# Side-chain replacements in a nanobody against ribosomal protein bS6

The target was the small ribosomal subunit protein bS6 from Aquificota.

Target sequence: MEKRCYESVVVFTPDLTEQEQEEQIKWVKELIAKNDGQLLKVDVWGKRKLAYEIEKKKEGYYVLFLFWGTPYTVEGMEKAYRINHNILRYLTVKRKDKECEKEEPKEQ

Starting nanobody, numbered sequentially rather than by an antibody scheme: QLQLVESGGGLVQAGGSMRLSCAASRNIRLNDMGWHRQAPGKQRELVAKIDVDGTYYADSVKGRFTISRDNTKNTVYLQMNSLKVEDTAVYYCAAGLLVAEFGYWGQGTQVTVSS

All structures and effects on binding described here were computed, and none was measured.

## Candidate 1: L98→P

The first replacement was L98→P in CDR3. The leucine lay against target V9, R89 and Y90, with its backbone hydrogen-bonded to target Y62. Predicted affinity was lower than for the starting design, which remained the incumbent. The candidate could not be placed reliably on the target. Proline restricts the backbone, lacks an amide hydrogen and has less reach than leucine, so it may have disturbed both loop shape and packing.

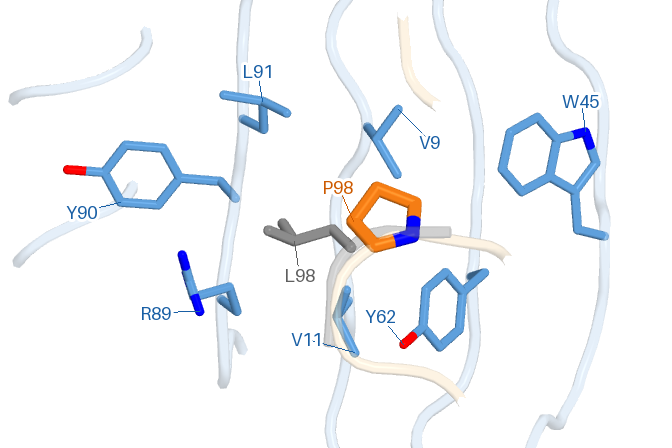
L98→P, with the old side chain in gray, the new one in orange and target residues, including V9, Y62 and R89, in blue. The close-ups each come from a single predicted structure, whose polar contacts are dashed; a bond that most other predictions lack is treated as absent in the text.

## Candidate 2: D51→S and V99→T

D51→S changed a CDR2 residue with no persistent target contact. V99→T changed a CDR3 residue that nestled against target Y52, I54 and R89 and shared a backbone hydrogen bond with target A51. Predicted binding was reduced, and no dependable bound arrangement emerged. Threonine trades one of valine's methyl groups for a hydroxyl, perhaps weakening the packing, but the serine could also have been responsible.

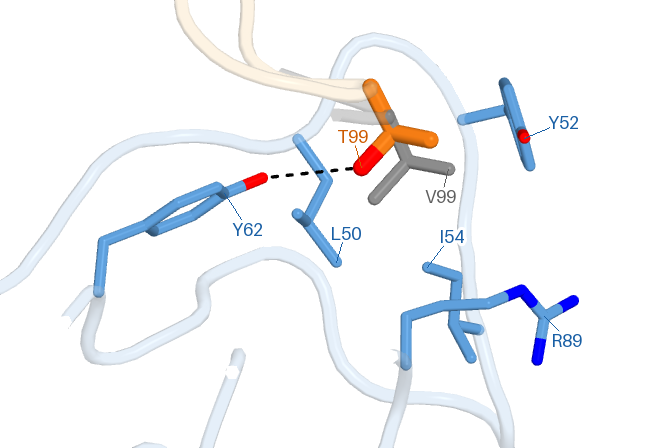
V99→T beside target Y52, I54 and R89.

## Candidate 3: D51→I and L98→E

This candidate paired D51→I, at a position without a steady partner, with L98→E, at the leucine touching target V9, R89 and Y90. Predicted affinity decreased sharply, and the binding geometry was left uncertain. The cost of pressing a carboxylate against target V9 is a plausible cause, although the isoleucine's share could not be separated.

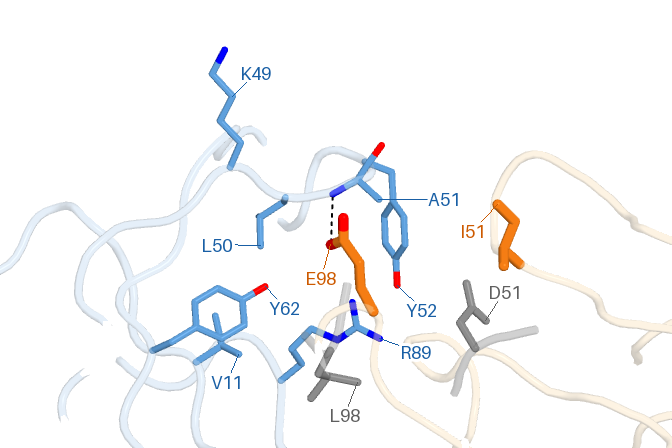
L98→E and D51→I with target V11, Y52, Y62 and R89.

## Candidate 4: L98→F and A100→F

L98→F and A100→F put two aromatic rings into CDR3. Both original residues hydrogen-bonded to target Y62 through their backbones, and the alanine also rested against that tyrosine. The pair was predicted to destabilize the complex severely. No trustworthy contacts could be assigned. Since both positions stayed hydrophobic, the likelier problem was the size or shape of one or both rings.

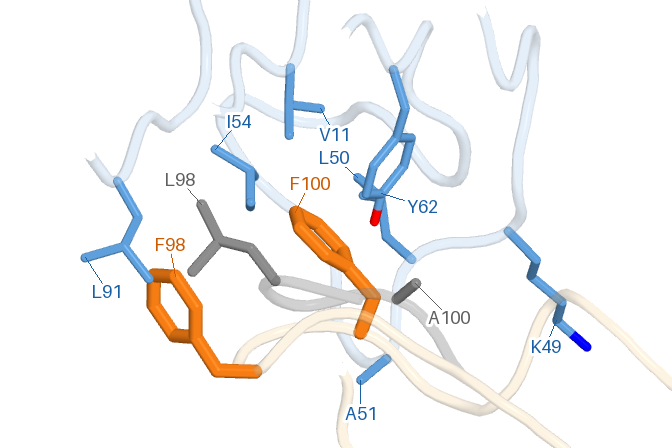
L98→F and A100→F near target A51, Y62 and L91.

## Candidate 5: V99→D and Y104→M

V99→D placed an acid where valine had met target Y52, I54 and R89, while Y104→M replaced a CDR3 tyrosine that only grazed target W45. Predicted binding was essentially unchanged, and neither replacement was kept.

D99 retained the backbone bond to target A51 and the packing with Y52 and I54, adding a hydrogen bond to Y52 and a salt bridge to R89. M104 remained marginal. The site around binder position 99 apparently offered partners for a polar group, though the new bonds may only have repaid the cost of stripping water from the charge.

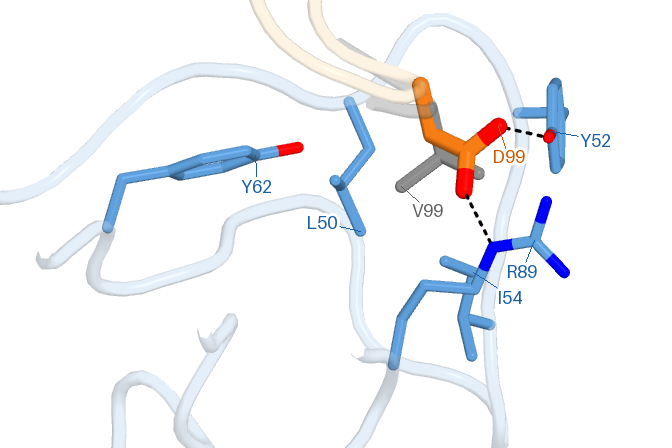
V99→D among target Y52, I54 and R89.

## Candidate 6: Y104→W

Y104→W alone enlarged the ring that brushed target W45. Predicted affinity stayed about level, so the incumbent stood. The tryptophan did pack against target W45, but a contact at the edge of the interface may have been worth too little to matter.

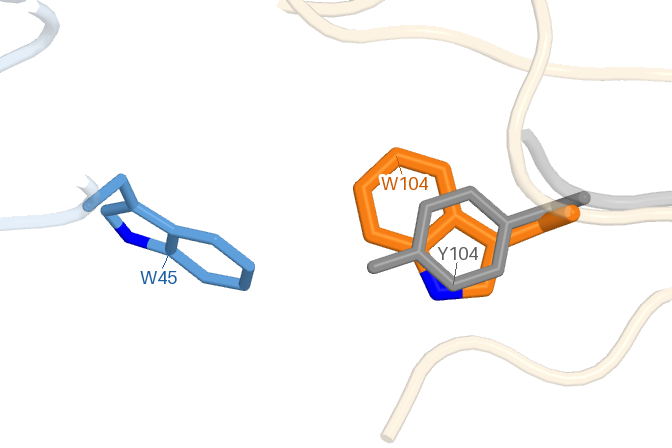
Y104→W next to target W45.

## Candidate 7: E101→R

E101→R reversed the charge of a CDR3 residue that lay along target K49, the two backbones joined by a hydrogen bond. Predicted affinity was much lower, with no well-defined complex. Target R48 and K49 make this strand locally positive, so an arginine may have been repelled where glutamate was complementary.

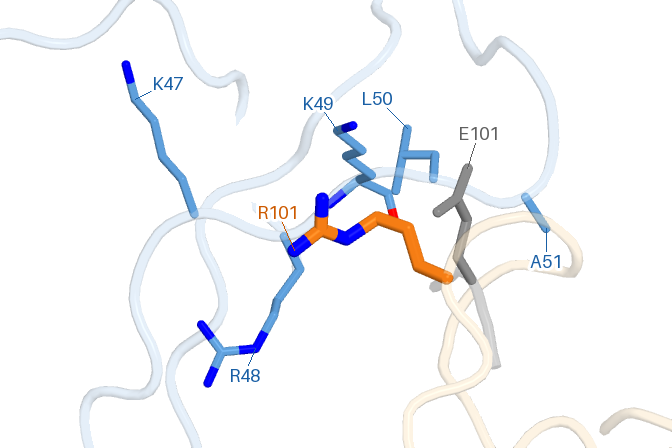
E101→R, overlaid on the earlier design's pose, near target K47, R48 and K49.

## Candidate 8: L98→D

With L98→D, a short acid took the place of the leucine contacting target V9, R89 and Y90. This replacement alone greatly reduced predicted binding, and the nanobody found no convincing placement. Aspartate had been tolerated next door at 99, so the contrast suggested that position 98 needed nonpolar bulk, despite the nearby target arginine.

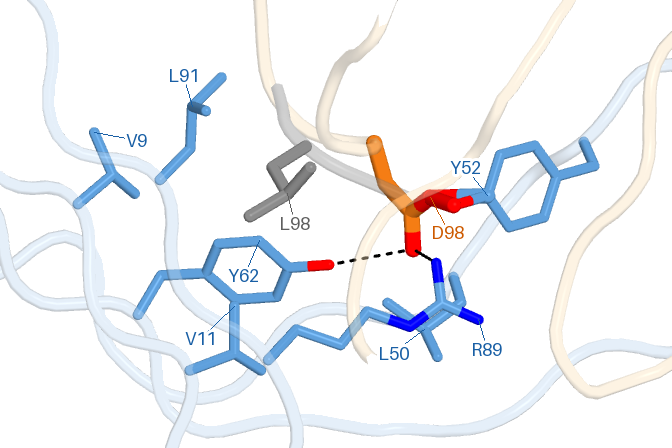
L98→D with target V9, Y62, R89 and L91.

## Candidate 9: E101→I

E101→I exchanged the glutamate alongside target K49 for a branched hydrocarbon. A large decrease in predicted affinity followed, and the interface could not be modelled with confidence. Because a neutral residue was damaging too, repulsion alone could not explain this position. Loss of the acid beside a basic strand would account for both isoleucine and arginine.

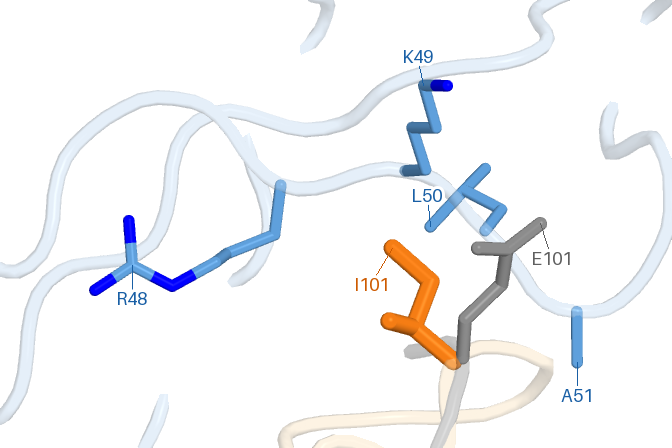
E101→I, superimposed on the earlier design's pose, beside target R48, K49 and A51.

## Candidate 10: A100→L

A100→L lengthened the small side chain resting on target Y62, at a residue whose backbone also bonded to that tyrosine. The replacement was predicted to destabilize the complex strongly. There was no reliable structure to inspect, but the loop, as it sat in this incumbent, may have lacked room for leucine.

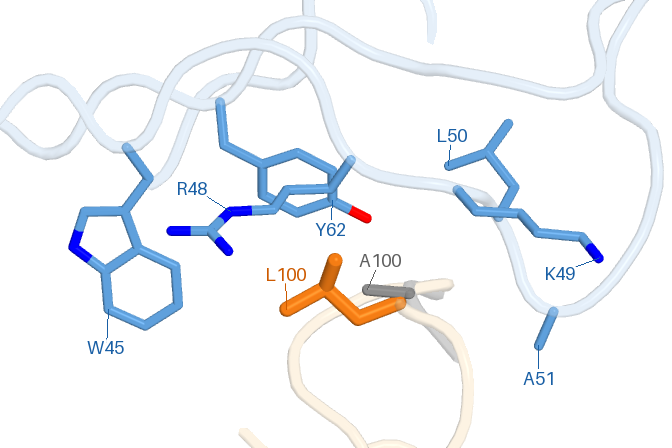
A100→L near target W45, R48 and Y62.

## Candidate 11: L30→Y and V99→M

L30→Y altered the CDR1 leucine spanning target E7, V9, L91 and V93, and V99→M altered the valine against target Y52, I54 and R89. Predicted affinity decreased. The binding mode was unresolved, leaving the cause open. Tyrosine may have been too large for its patch of sheet, or the flexible methionine may have fitted less neatly.

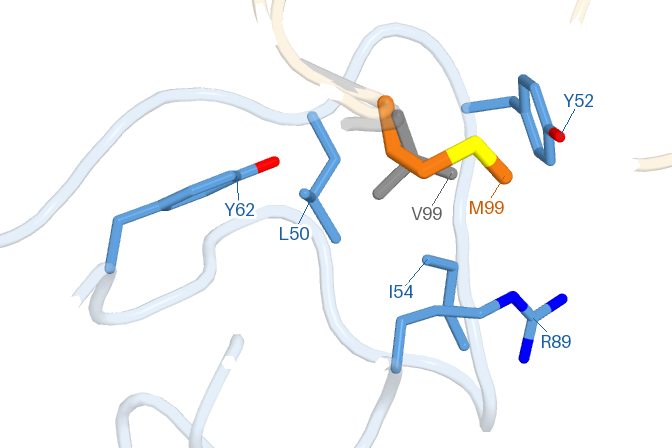
V99→M alongside target Y52, I54 and R89.

## Candidate 12: L97→R and L98→F

L97→R and L98→F replaced adjacent CDR3 leucines, the first lying on target W45 and Y62, the second on target V9, R89 and Y90. Predicted binding was reduced, and no firm set of contacts resulted. Arginine can stack on aromatic rings, but burying its charge may have cost more than it returned. The phenylalanine may also have fitted poorly.

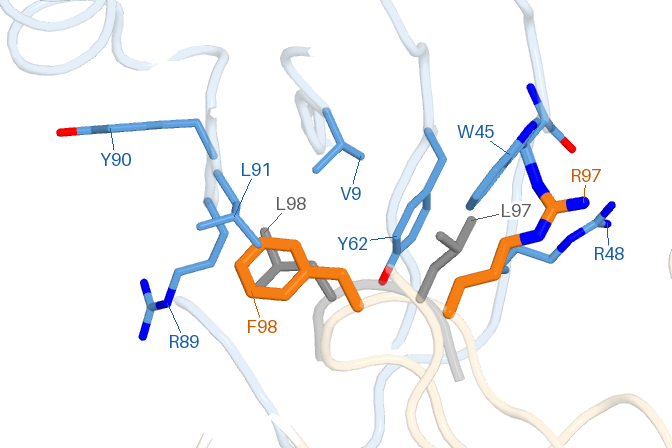
L97→R and L98→F with target V9, W45, Y62 and R89.

## Candidate 13: R29→D and V52→D

R29→D changed a CDR1 arginine that leaned on target V93, and V52→D changed a CDR2 valine in glancing contact with target L91. Predicted affinity was far lower, and the nanobody's position became uncertain. Both replacements brought carboxylates toward nonpolar strand residues, a likely mismatch, though neither was examined alone.

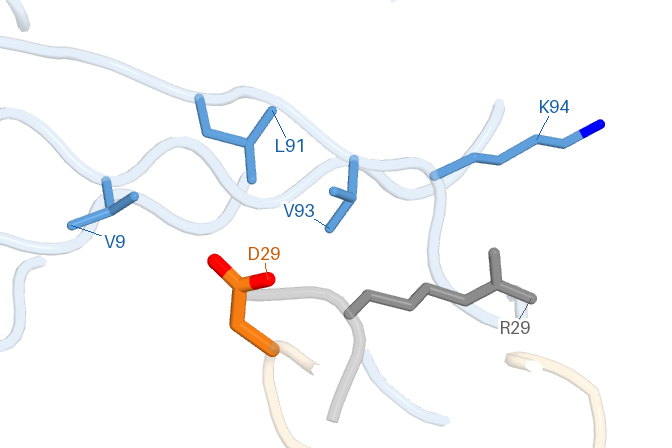
R29→D, laid over the earlier design's pose, near target V9, L91 and V93.

## Candidate 14: V99→H and Y104→V

V99→H brought an imidazole to the site formed by target Y52, I54 and R89, while Y104→V shortened the residue skimming target W45. Predicted affinity increased, and this candidate became the incumbent.

H99 preserved the valine's packing partners and its backbone bond to target A51, and added a hydrogen bond to target Y52. V104 made no lasting contact. Histidine may have supplied a polar bond without sacrificing packing, although a contribution from V104 could not be excluded.

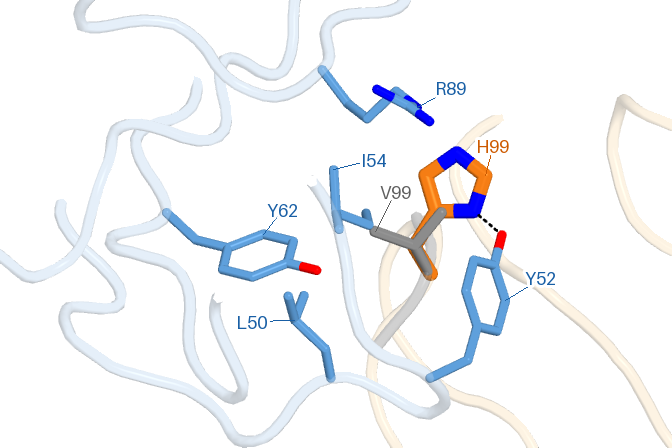
V99→H amid target Y52, I54 and R89.

## Candidate 15: L98→Y and A100→L

L98→Y and A100→L were made in the new incumbent, where L98 touched target V9 and L91, A100 touched target Y62, and both backbones bonded to Y62. Predicted binding was greatly reduced, with no credible docking arrangement. As in candidate 4, enlarging both residues may have crowded the loop against the sheet.

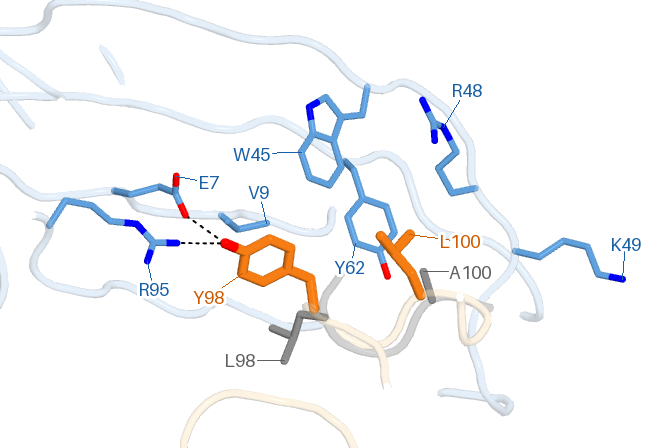
L98→Y and A100→L with target V9, W45, R48 and Y62.

## Candidate 16: L97→F and A100→L

Here L97→F, at the leucine on target W45 and Y62, accompanied A100→L, at the alanine on target Y62. Predicted affinity was about the same as the incumbent's, and the pair was not carried forward.

F97 packed against target V9, W45 and L91. L100 met target R48 and Y62 but lost the backbone bond. Binder K49 gained packing and a hydrogen bond with target Y52, and binder D53 formed a salt bridge with target R89. Meanwhile binder R29 left target V93, and binder L30 left target E7 and V9. Gains around CDR2 may thus have offset losses in CDR1. The tolerance of L100 hinted that F97 had reseated the loop.

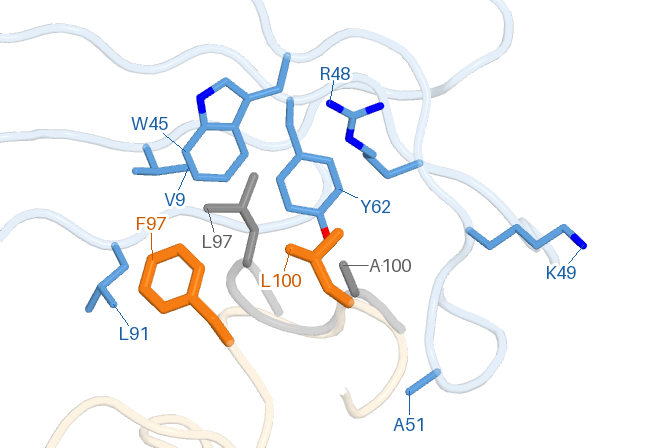
L97→F and A100→L among target V9, W45, R48, Y62 and L91.

## Candidate 17: L97→F and H99→L

L97→F, again at the leucine contacting target W45 and Y62, was combined with H99→L, at the histidine hydrogen-bonded to target Y52. Together they were predicted to stabilize the complex, giving an incumbent with F97, L99 and V104.

F97 again reached target V9, W45 and L91. L99 gave up the bond to target Y52 but kept the packing and the backbone bond to target A51. Binder D53 bonded to target Y52 and formed a salt bridge with R89, binder K49 touched target Y52, and CDR1 lost the same contacts as in candidate 16. The shared shifts pointed to F97 as their source, but the benefit, perhaps from broader hydrophobic burial, could only be assigned to the pair.

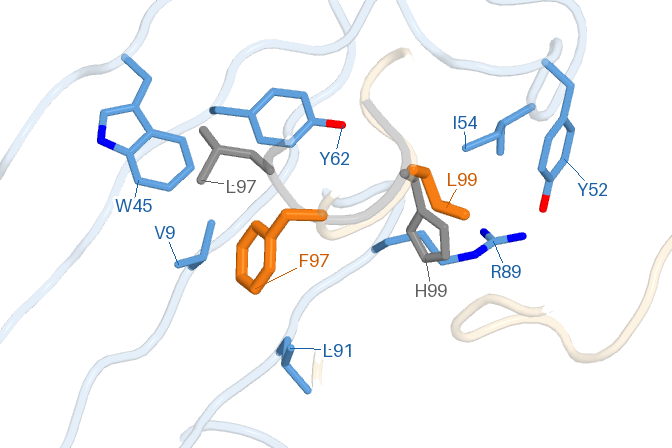
L97→F and H99→L with target V9, W45, Y52, I54 and L91.

## Candidate 18: D51→I and E101→F

D51→I removed an aspartate that by now hydrogen-bonded to target Y52, and E101→F removed the glutamate paired with target K49. Predicted affinity decreased steeply, and the contacts could not be established. The result fitted a need for an acid at 101, though losing the D51 bond may have added to the damage.

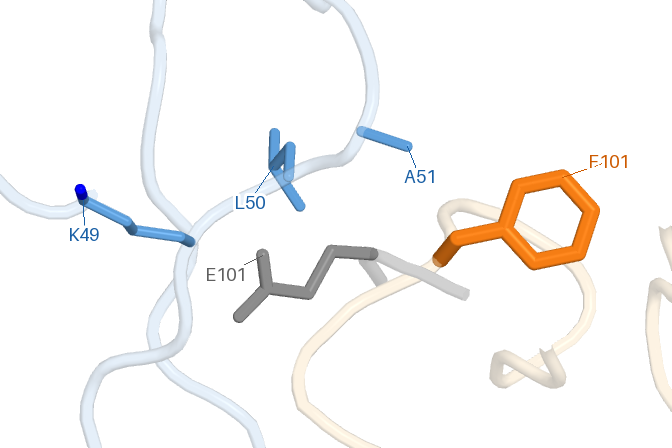
E101→F beside target K49, L50 and A51.

## Candidate 19: A100→L

A100→L was made alone in the incumbent carrying F97, L99 and V104, where the alanine still touched target Y62 and bonded to it through the backbone. Predicted binding was improved, and the replacement was kept.

L100 packed against target R48 and Y62 without the backbone bond. Binder R29 returned to target V93, and binder L30 to target V9 and L91. Packing was lost between binder K49 and target Y52, F97 and target L91, and L98 and target V11.

The same replacement had been very harmful in candidate 10, so its effect depended on the rest of the loop. L100 was tolerated only in candidates carrying F97, suggesting that the phenylalanine seated CDR3 in a way that made room for it.

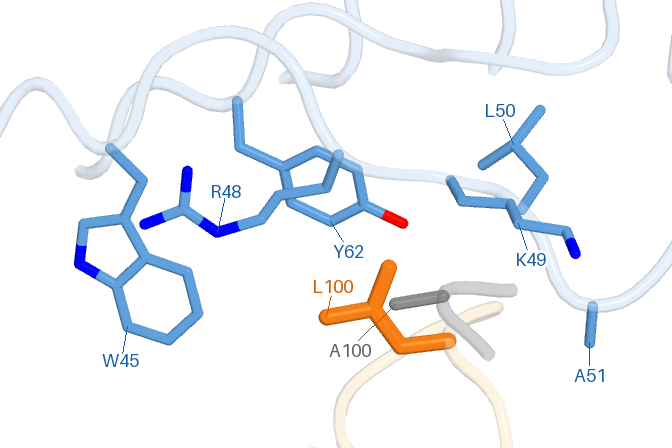
A100→L with target W45, R48 and Y62.

## What the predictions favor

Candidate 19 was the best design overall, carrying L97→F, V99→L, A100→L and Y104→V. Its predicted affinity was much higher than the starting nanobody's, and its interface was modelled with confidence.

Final sequence: QLQLVESGGGLVQAGGSMRLSCAASRNIRLNDMGWHRQAPGKQRELVAKIDVDGTYYADSVKGRFTISRDNTKNTVYLQMNSLKVEDTAVYYCAAGFLLLEFGVWGQGTQVTVSS

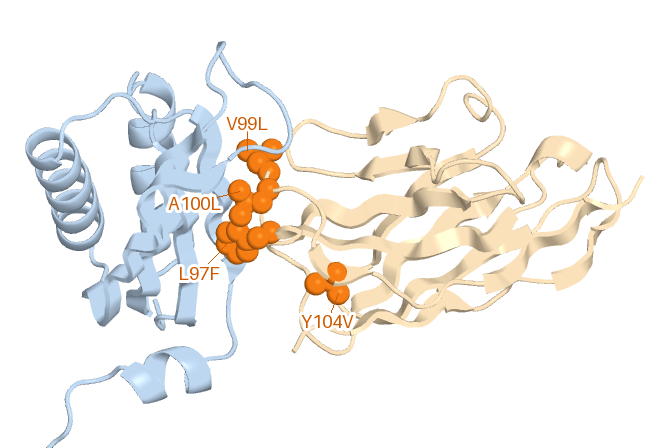
The final complex, with the target in pale blue, the binder in pale orange and side chains that differ from the start as orange spheres.

The predictions favored a hydrophobic CDR3 stretch lying across the target's sheet, with F97 on target V9, W45 and Y62, and L98 on target V9 and L91. Every candidate that replaced L98 fared worse. Position 99, facing target Y52, I54 and R89, was more permissive: valine, aspartate, histidine and leucine all preserved its backbone bond to target A51. Position 100 favored alanine in the original loop and leucine in the remodelled one, while position 104 needed no target contact.

Around this core, binder R29 and L30 covered the nonpolar patch at target V9, L91 and V93, and binder D51 and D53 bonded to target Y52, with D53 also pairing with target R89. Glutamate was favored at 101, near the target's basic strand, although its final contact was with target A51 rather than K49.

The predictions argued against proline, acids or aromatic rings at 98, against losing the acid at 101, and probably against acids facing target L91 and V93. Extra bulk at 100 was best avoided unless the neighboring loop residues could accommodate it.